Target, shikimate kinase from [Eubacterium] infirmum: MNNLYIIGFMGSGKTSLASELDKISENKKINVDALIEKKLGMSISEIFAIHGEAFFRKHEHELLSEISKHDNQIVDCGGGLPLTPENRKLIKTSGRCIYLKVSPNAVLQRLKSDESRPLLENKKSIKEISLMLDKRVPFYESIADISIETDNFTTKEIAEKLIPYL

Starting design, a 64-residue minibinder: MEELKREVKIAYAEMIIAQEILAFVEDKKDKKEAEKIFKERYRKYQRLLKEYKKEMKKQGLPSF

The two are predicted to dock like this:
Amino acid sequence: MNNLYIIGFMGSGKTSLASELDKISENKKINVDALIEKKLGMSISEIFAIHGEAFFRKHEHELLSEISKHDNQIVDCGGGLPLTPENRKLIKTSGRCIYLKVSPNAVLQRLKSDESRPLLENKKSIKEISLMLDKRVPFYESIADISIETDNFTTKEIAEKLIPYL
Amino acid sequence: MEELKREVKIAYAEMIIAQEILAFVEDKKDKKEAEKIFKERYRKYQRLLKEYKKEMKKQGLPSF
Repeated sequence: MNNLYIIGFMGSGKTSLASELDKISENKKINVDALIEKKLGMSISEIFAIHGEAFFRKHEHELLSEISKHDNQIVDCGGGLPLTPENRKLIKTSGRCIYLKVSPNAVLQRLKSDESRPLLENKKSIKEISLMLDKRVPFYESIADISIETDNFTTKEIAEKLIPYL
Repeated sequence: MEELKREVKIAYAEMIIAQEILAFVEDKKDKKEAEKIFKERYRKYQRLLKEYKKEMKKQGLPSF
């Protein structure tokens, strides 16, 4: 299998990178979260609120399992997808994995509009994001073939670095 | 209004952070608390979004 999986925490720029790579590759672009939403007719937040996280993770794994059976795809993975051991195995056995690293401050800035300054001023939110990142990094790094620090590069610059892997 | 639009964006961000915390938490007791917080943020976001869409429709403007 010759898929390219893009992983990273929320706000790391995964969807933007997938879009840039789609412009320069014949590979099919897949957004896992969007497909789950389309299949269930519900937003991710609605699924969590009504059916719970375990229900979402089950559908996430089932969809990833189906994706992994095909070739030549650019797969935009949800931030929590690599936390599931079976998903990590599917990624490692069906393609190459790009990990987009992002700082906690950059996460906050990218998740919100200019009007979201109260969240940046809340040191508790920054500490919570840092803790979540620290817990997730080992899972991301365990399957990453390439790790890219995103804070200092534009999406186009990152896509250019990845051309040899397309 | 721009103020209502800002409130919707802030409520959305707070809901998404709560959703990620819920996904991260492993302890059963902590996960139950995280779920409660997420649902509170989800309801707040939905209420504000509904208010925003109603106001945009009344002014003949598109909404997100």

The binder meets the target with two helices. Helix 1 runs past target residues Leu111 to Leu120 and on to Met10, Met132, Lys135 and Arg136. Both helices touch a neighboring target patch around Ser45, Phe48 and Ala49. All structures and binding effects here are computed, so experiments might show something different.

## Step 1: I21Y/F38N

Binder Ile21 rests on target Met132, while Phe38, in helix 2, covers target Ser45, Phe48 and Ala49. Replacing both is predicted to weaken binding greatly. No reliable bound structure emerges. The small, polar asparagine probably cannot replace the aromatic packing, and tyrosine may crowd Met132.

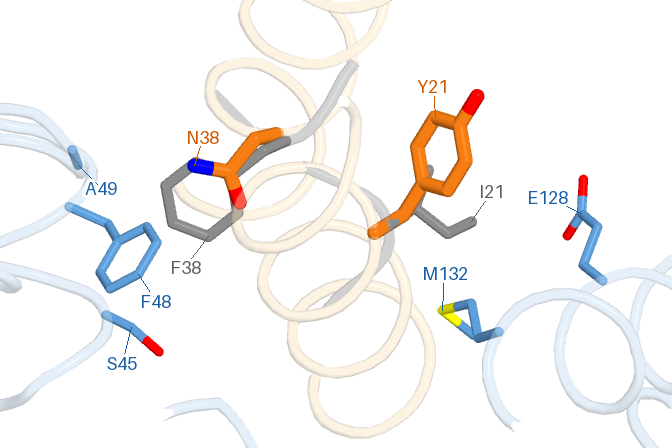
I21Y/F38N laid onto the earlier pose, with old side chains in gray, new ones in orange, and target residues including Phe48, Ala49 and Met132 in blue. These views use one predicted model apiece and draw its polar contacts as dashes; the text counts only contacts that most of the models share.

## Step 2: F24I/F38P

Binder Phe24 lies against target Met132 and Lys135, and Phe38 against the target's Phe48 patch. This pair is computed to be strongly unfavorable, and the binder's placement becomes uncertain. Proline is the likelier cause, since it removes the ring and tends to break helices, but it is not tested alone.

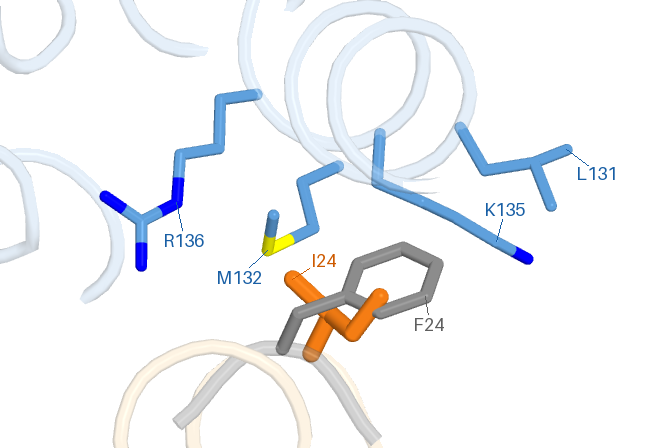
F24I beside target Met132, Lys135 and Arg136.

## Step 3: A13I/F24S

Binder Ala13 only grazes target Leu111 and Leu119, and Phe24 contacts target Met132 and Lys135. Together the substitutions are predicted to strengthen binding, and both are carried forward in the best design so far.

Ile13 reaches target Leu111 and Lys112, while Ser24 forms a hydrogen bond with target Arg136. The gain may come from filling space that alanine leaves empty, from giving the arginine a polar partner, or from both.

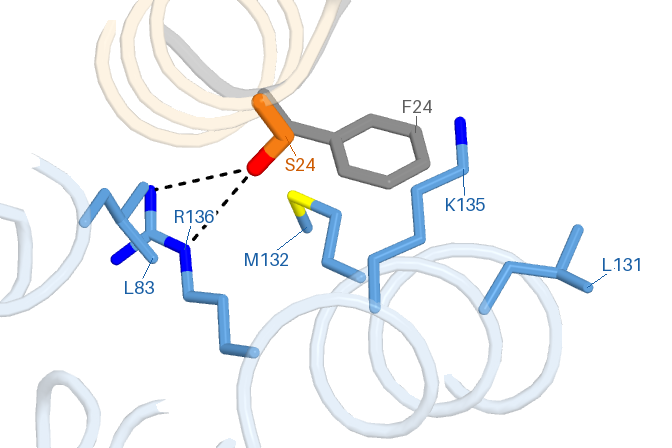
F24S with target Leu83, Met132, Lys135 and Arg136.

## Step 4: I13V/L22R

The binder's new Ile13 sits against target Leu111 and Lys112, and Leu22 leans on target Phe48. The variant is expected to be a much weaker binder than the best design so far. Its contacts cannot be assigned with confidence. Arginine plausibly suits the Phe48 ring less well than leucine does, and the shorter valine may give up some packing.

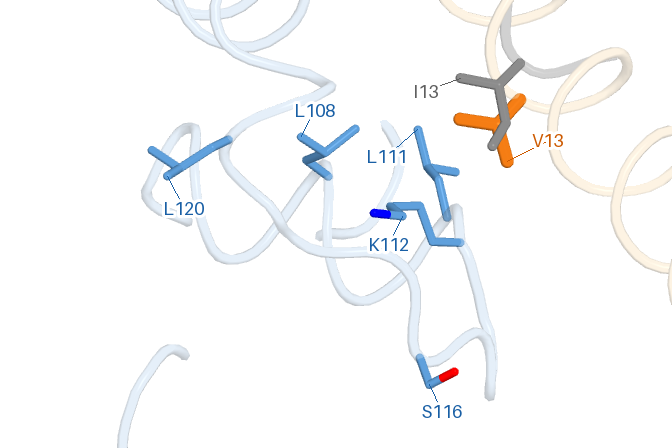
I13V among target Leu111, Lys112 and Leu120.

## Step 5: I17W/F38L

Binder Ile17 makes only glancing contact with target Glu128 and Met132, whereas Phe38 spans target Ser45, Phe48 and Ala49. The combination is computed to be highly unfavorable.

Trp17 lies against target Lys124, Glu128 and Met132 and hydrogen-bonds to Glu128. Leu38 keeps Phe48 and Ala49 but loses Ser45. Although hydrogen bonds also appear elsewhere, binder Ile16, Glu20 and Tyr42 lose their packing against target Met10, Met132 and Ser45, respectively. The new contacts may therefore come at the cost of a poorer overall fit.

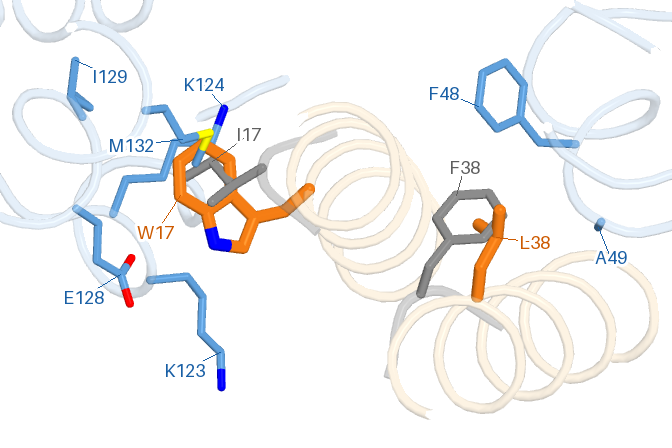
I17W/F38L with target Phe48, Ala49, Lys124, Glu128 and Met132.

## Step 6: Q19I/E20Q

Binder Gln19 hydrogen-bonds to target Ser45 and touches Phe48. Binder Glu20 lies against target Met10 and Met132 and holds Arg136 through a salt bridge and a backbone hydrogen bond. Changing the two is predicted to weaken binding.

Ile19 retains Phe48 but cannot make the bond to Ser45. Gln20 preserves the packing and backbone bond, with a neutral hydrogen bond replacing the salt bridge. Either polar loss could explain the result.

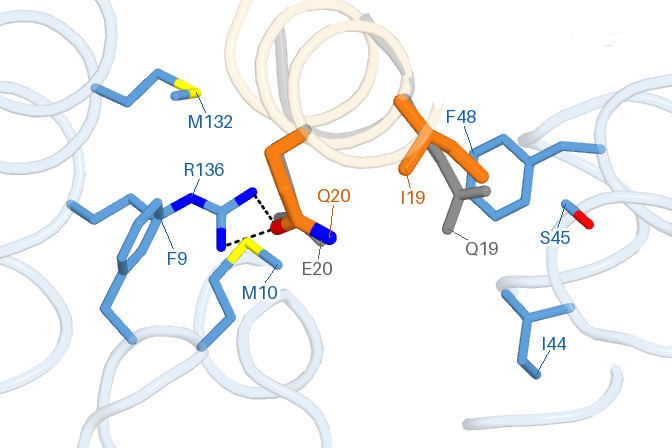
Q19I/E20Q near target Met10, Ser45, Phe48 and Arg136.

## Step 7: I13M/L22A

These substitutions replace binder Ile13, which meets target Leu111 and Lys112, and binder Leu22, which meets target Phe48. A weaker binder is expected.

Met13 holds only Leu111, and Ala22 no longer reaches Phe48. Binder Glu35 also comes close to the like-charged target Glu53. Reduced nonpolar packing is a likely cause, perhaps compounded by repulsion.

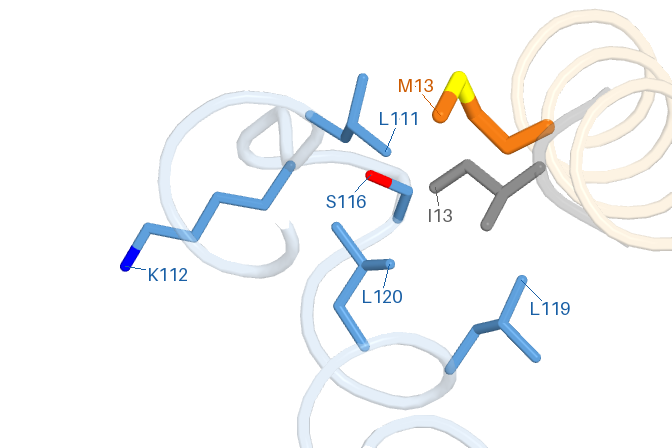
I13M beside target Leu111, Lys112 and Leu119.

## Step 8: I17A/K39R

Binder Ile17 brushes target Glu128 and Met132, and Lys39 rests on target Ala49. The pair is predicted to weaken binding substantially.

Arg39 stays on Ala49 and adds a hydrogen bond to its backbone, but Ala17 has no stable contact. Binder Ile16 and Glu20 lose their packing against target Met10 and Met132, as in the Trp17 variant. A medium-sized side chain at position 17 may help seat helix 1 even when it touches little.

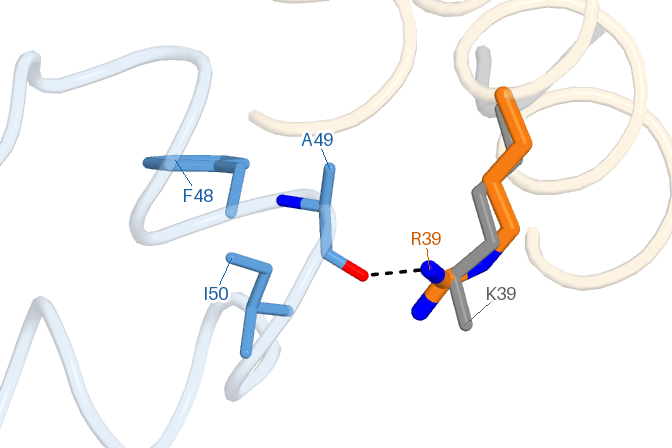
K39R with target Phe48, Ala49 and Ile50.

## Step 9: E2Q/K39R

Binder Glu2 sits near the like charge of target Glu115, and Lys39 again starts on target Ala49. The change is computed to be roughly neutral and is not kept.

Gln2 has no lasting contact, and Arg39 again bonds to the Ala49 backbone. Neither that bond nor the removal of a like charge brings an evident net gain. Since K39R is tolerated here, I17A becomes the more probable cause of the loss in step 8.

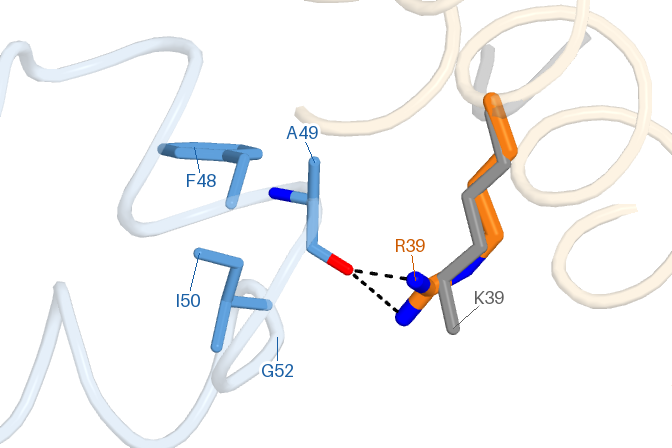
K39R next to target Ala49, Ile50 and Gly52.

## Step 10: K9S/A23K

In the best design so far, binder Lys9 just reaches target Ser113, and Ala23 lightly touches target Glu53, Arg57, Leu83 and Arg136. These substitutions are computed to be very unfavorable.

Ser9 skims target Ser113 and Ser116, while Lys23 presses against target Phe48 and Arg57. Placing a positive charge near the target's arginines probably costs more than the added packing returns, although K9S may contribute.

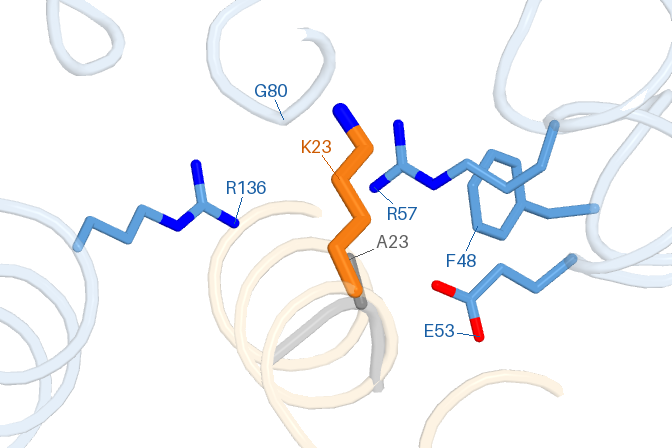
A23K among target Phe48, Glu53, Arg57 and Arg136.

## Step 11: E35W/Y42K

Binder Glu35 has no consistent partner on the target, while Tyr42 lies across target Ser45, Glu46 and Ala49. The resulting design is expected to be a far weaker binder, and it has no well-defined bound position. Lysine could in principle pair with Glu46, but it probably cannot replace the broad face of tyrosine. The bulky Trp35 may also interfere.

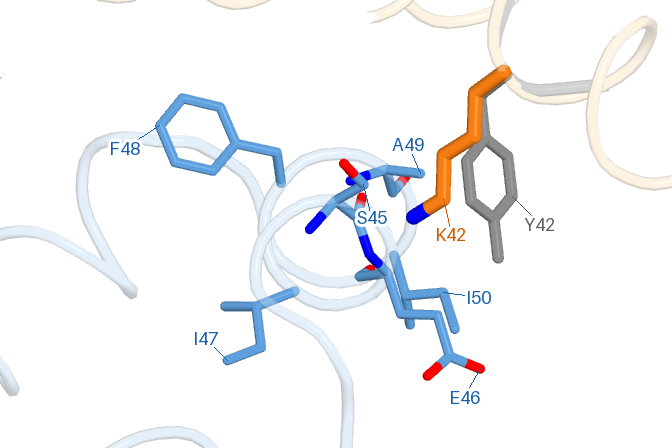
Y42K laid onto the earlier pose, with target Ser45, Glu46 and Ala49.

## Step 12: E20R/L22I

Binder Glu20 pairs with target Arg136 beside Met10 and Met132, and binder Leu22 contacts target Phe48. The substitutions are predicted to weaken binding sharply. The modelled complex is too uncertain to show new contacts. Reversing the charge next to Arg136 likely turns attraction into repulsion, and any effect of the milder L22I cannot be separated from this.

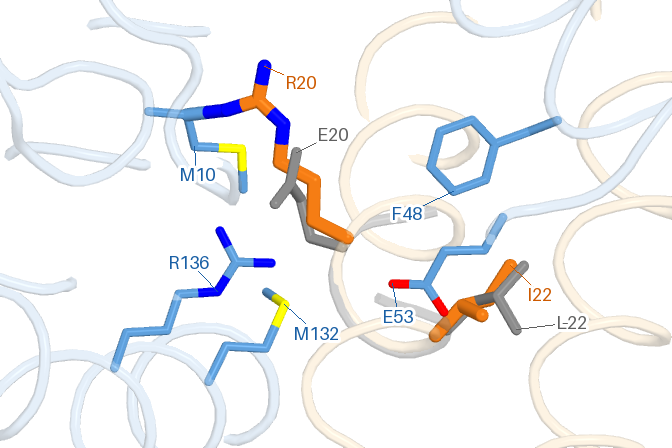
E20R/L22I with target Met10, Phe48, Met132 and Arg136.

## Step 13: I17L/S24T

Binder Ile17 sits at the edge of contact with target Glu128 and Met132, and Ser24 hydrogen-bonds to target Arg136. This pair is predicted to strengthen binding greatly, and both substitutions join Ile13 in the best design so far.

Leu17 now lies against target Ile129. Thr24 keeps the Arg136 bond and recovers the contacts with target Met132 and Lys135 that the original phenylalanine made. Leucine's different branching seems to improve the fit without extra bulk, while threonine offers both a hydroxyl and a methyl group. How the gain divides between them is unknown.

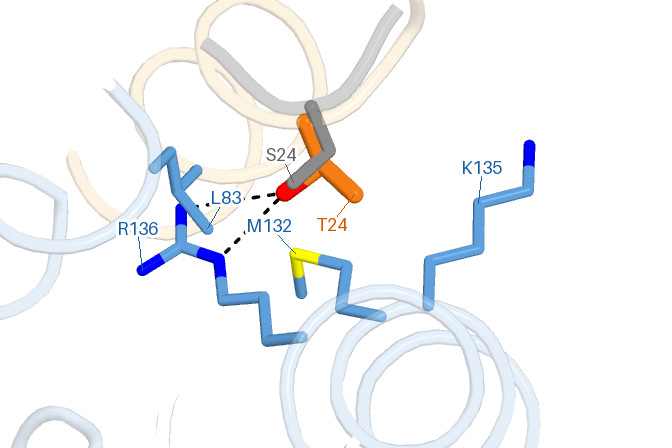
S24T beside target Leu83, Met132, Lys135 and Arg136.

## Step 14: Q19S/E20V

Binder Gln19 engages target Ser45 and Phe48, and Glu20 engages target Met10, Met132 and Arg136. Shortening both side chains is computed to be strongly unfavorable, leaving no dependable binding arrangement. Valine cannot form the salt bridge, and serine is probably too short to reproduce the glutamine's contacts.

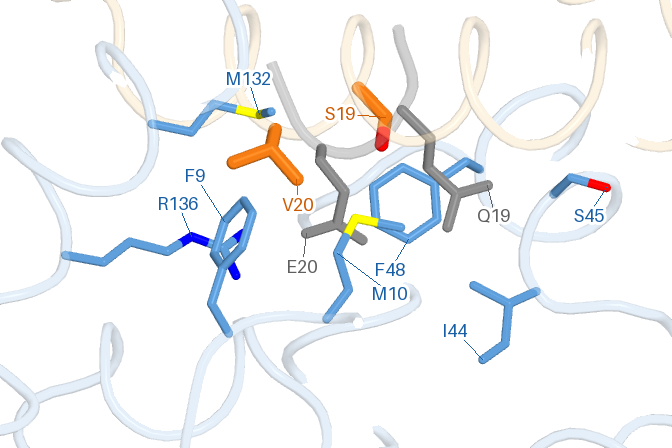
Q19S/E20V near target Met10, Ser45, Phe48 and Arg136.

## Step 15: Q19I/A23M

Binder Gln19 bonds to target Ser45 beside Phe48, and binder Ala23 sits loosely near target Glu53, Arg57, Leu83 and Arg136. Binding is predicted to stay about the same, so neither substitution is adopted.

Ile19 touches Ser45 and Phe48 without the hydrogen bond, and Met23 extends to target Phe48, Arg57 and Gly80. The two effects could cancel. Even so, the result suggests that charge matters more than size for Lys23 in step 10, and that E20Q may account for the loss in step 6.

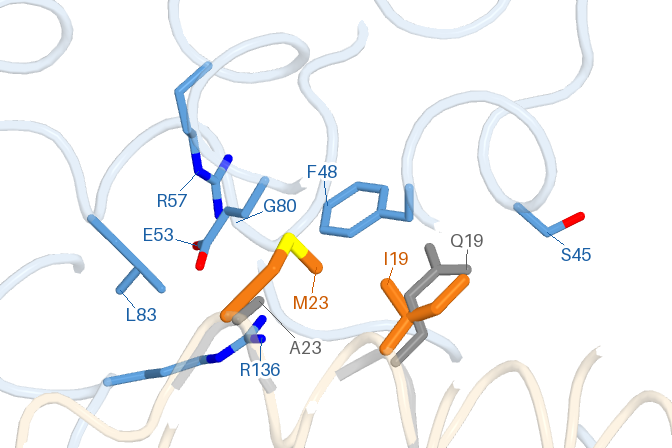
Q19I/A23M with target Ser45, Phe48, Arg57 and Gly80.

## Step 16: I13L/E20L

Binder Ile13 now contacts target Lys112 and Leu120, and Glu20 still pairs with target Arg136. With leucine at both positions, the design is expected to be a weaker binder.

Leu13 shifts to target Leu119. Leu20 nestles against target Phe9, Met10 and Met132 but makes neither polar interaction with Arg136. Nonpolar packing apparently does not make up for the charge pair, though the shift at position 13 may also matter.

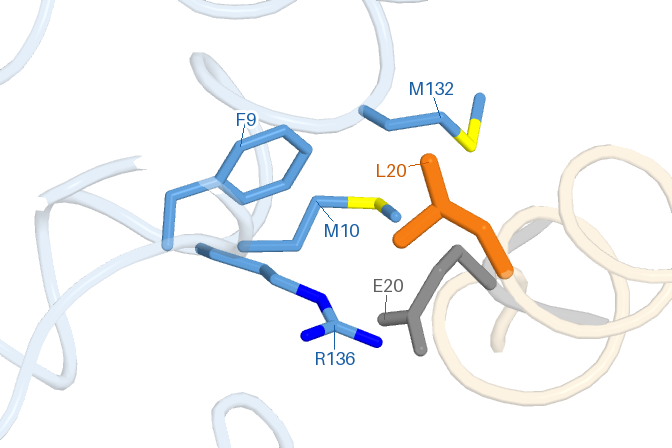
E20L among target Phe9, Met10, Met132 and Arg136.

## Step 17: I21L/Y42L

Binder Ile21 touches target Met132, and Tyr42 covers target Ser45, Glu46 and Ala49. These substitutions are computed to be highly unfavorable.

Leu21 maintains the Met132 contact, whereas Leu42 keeps only Ser45. Binder Arg6 also loses contact with target Leu119. Together with step 11, this points to a need for the tyrosine's wide coverage, although neither step isolates it.

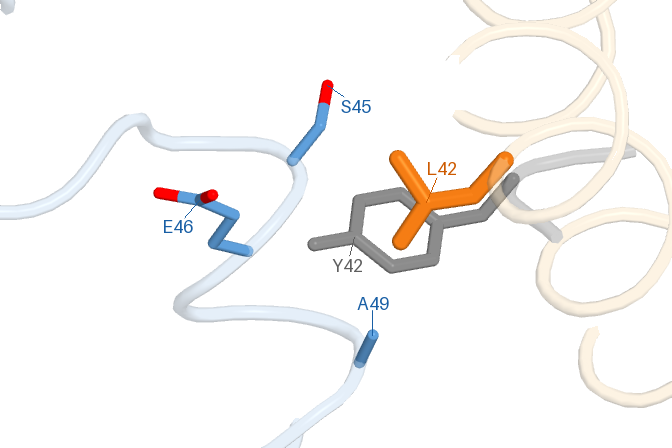
Y42L facing target Ser45, Glu46 and Ala49.

## Step 18: E14R/E20Y

Binder Glu14 makes slight contact with target Leu120, and Glu20 forms the salt bridge to target Arg136. A much weaker binder is expected from replacing them.

Arg14 finds no steady partner. Tyr20 lies against target Phe9, Met10, Met132 and Arg136 but cannot supply the negative charge. Binder Ile13 and Leu17 also lose target Lys112 and Ile129, respectively, which suggests that the larger ring may displace helix 1.

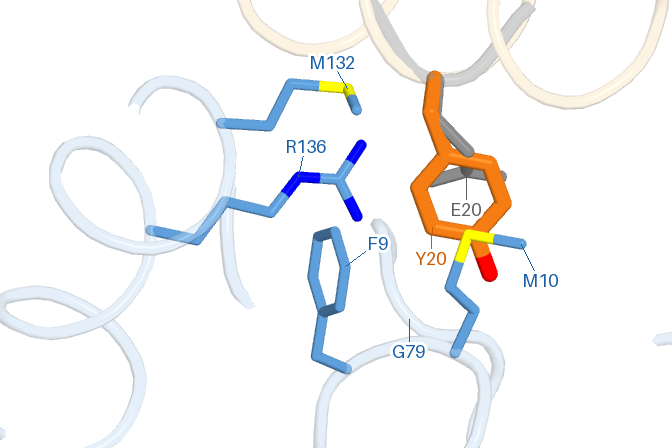
E20Y with target Phe9, Met10, Met132 and Arg136.

## The final design and what the predictions favor

The best design overall comes from step 13. It carries A13I/I17L/F24T relative to the start and is expected to be a much stronger binder, with a confidently modelled interface.

Final sequence: MEELKREVKIAYIEMILAQEILATVEDKKDKKEAEKIFKERYRKYQRLLKEYKKEMKKQGLPSF

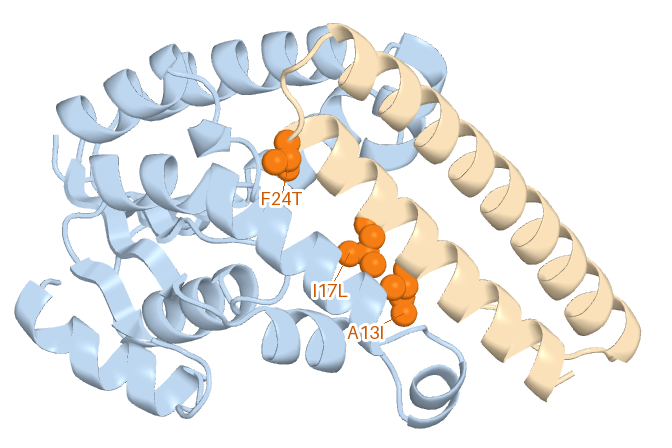
The final complex, with the target in pale blue, the binder in pale orange and the side chains that differ from the start as orange spheres.

Because every step changes two residues, the preferences at single positions are inferences. On binder helix 1, the predictions favor glutamate at position 20 to pair with target Arg136, and a small hydroxyl-bearing residue at 24, preferably threonine, to bond to the same arginine. Around these they favor medium-sized aliphatic side chains: Ile13 against target Lys112 and Leu120, Leu17 against target Ile129, Ile21 against target Met132, and Leu22 against target Phe48. Binder Gln19 suits target Ser45, although isoleucine there is tolerated alongside binder Met23.

On helix 2, the predictions favor the aromatic Phe38 and Tyr42 over the target surface from Ser45 to Ala49. Binder Ile16 on target Met10 and the salt bridge from binder Lys31 to target Glu53 also belong to the final interface, but neither position is varied.

The changes to avoid in the binder are removing or reversing the charge at 20, giving up the rings at 38 and 42, placing a very small or very bulky residue at 17, and introducing positive charge at 22 or 23. Overall, the predictions favor modest changes in shape that add packing while preserving the Arg136 pairing and the aromatic contacts.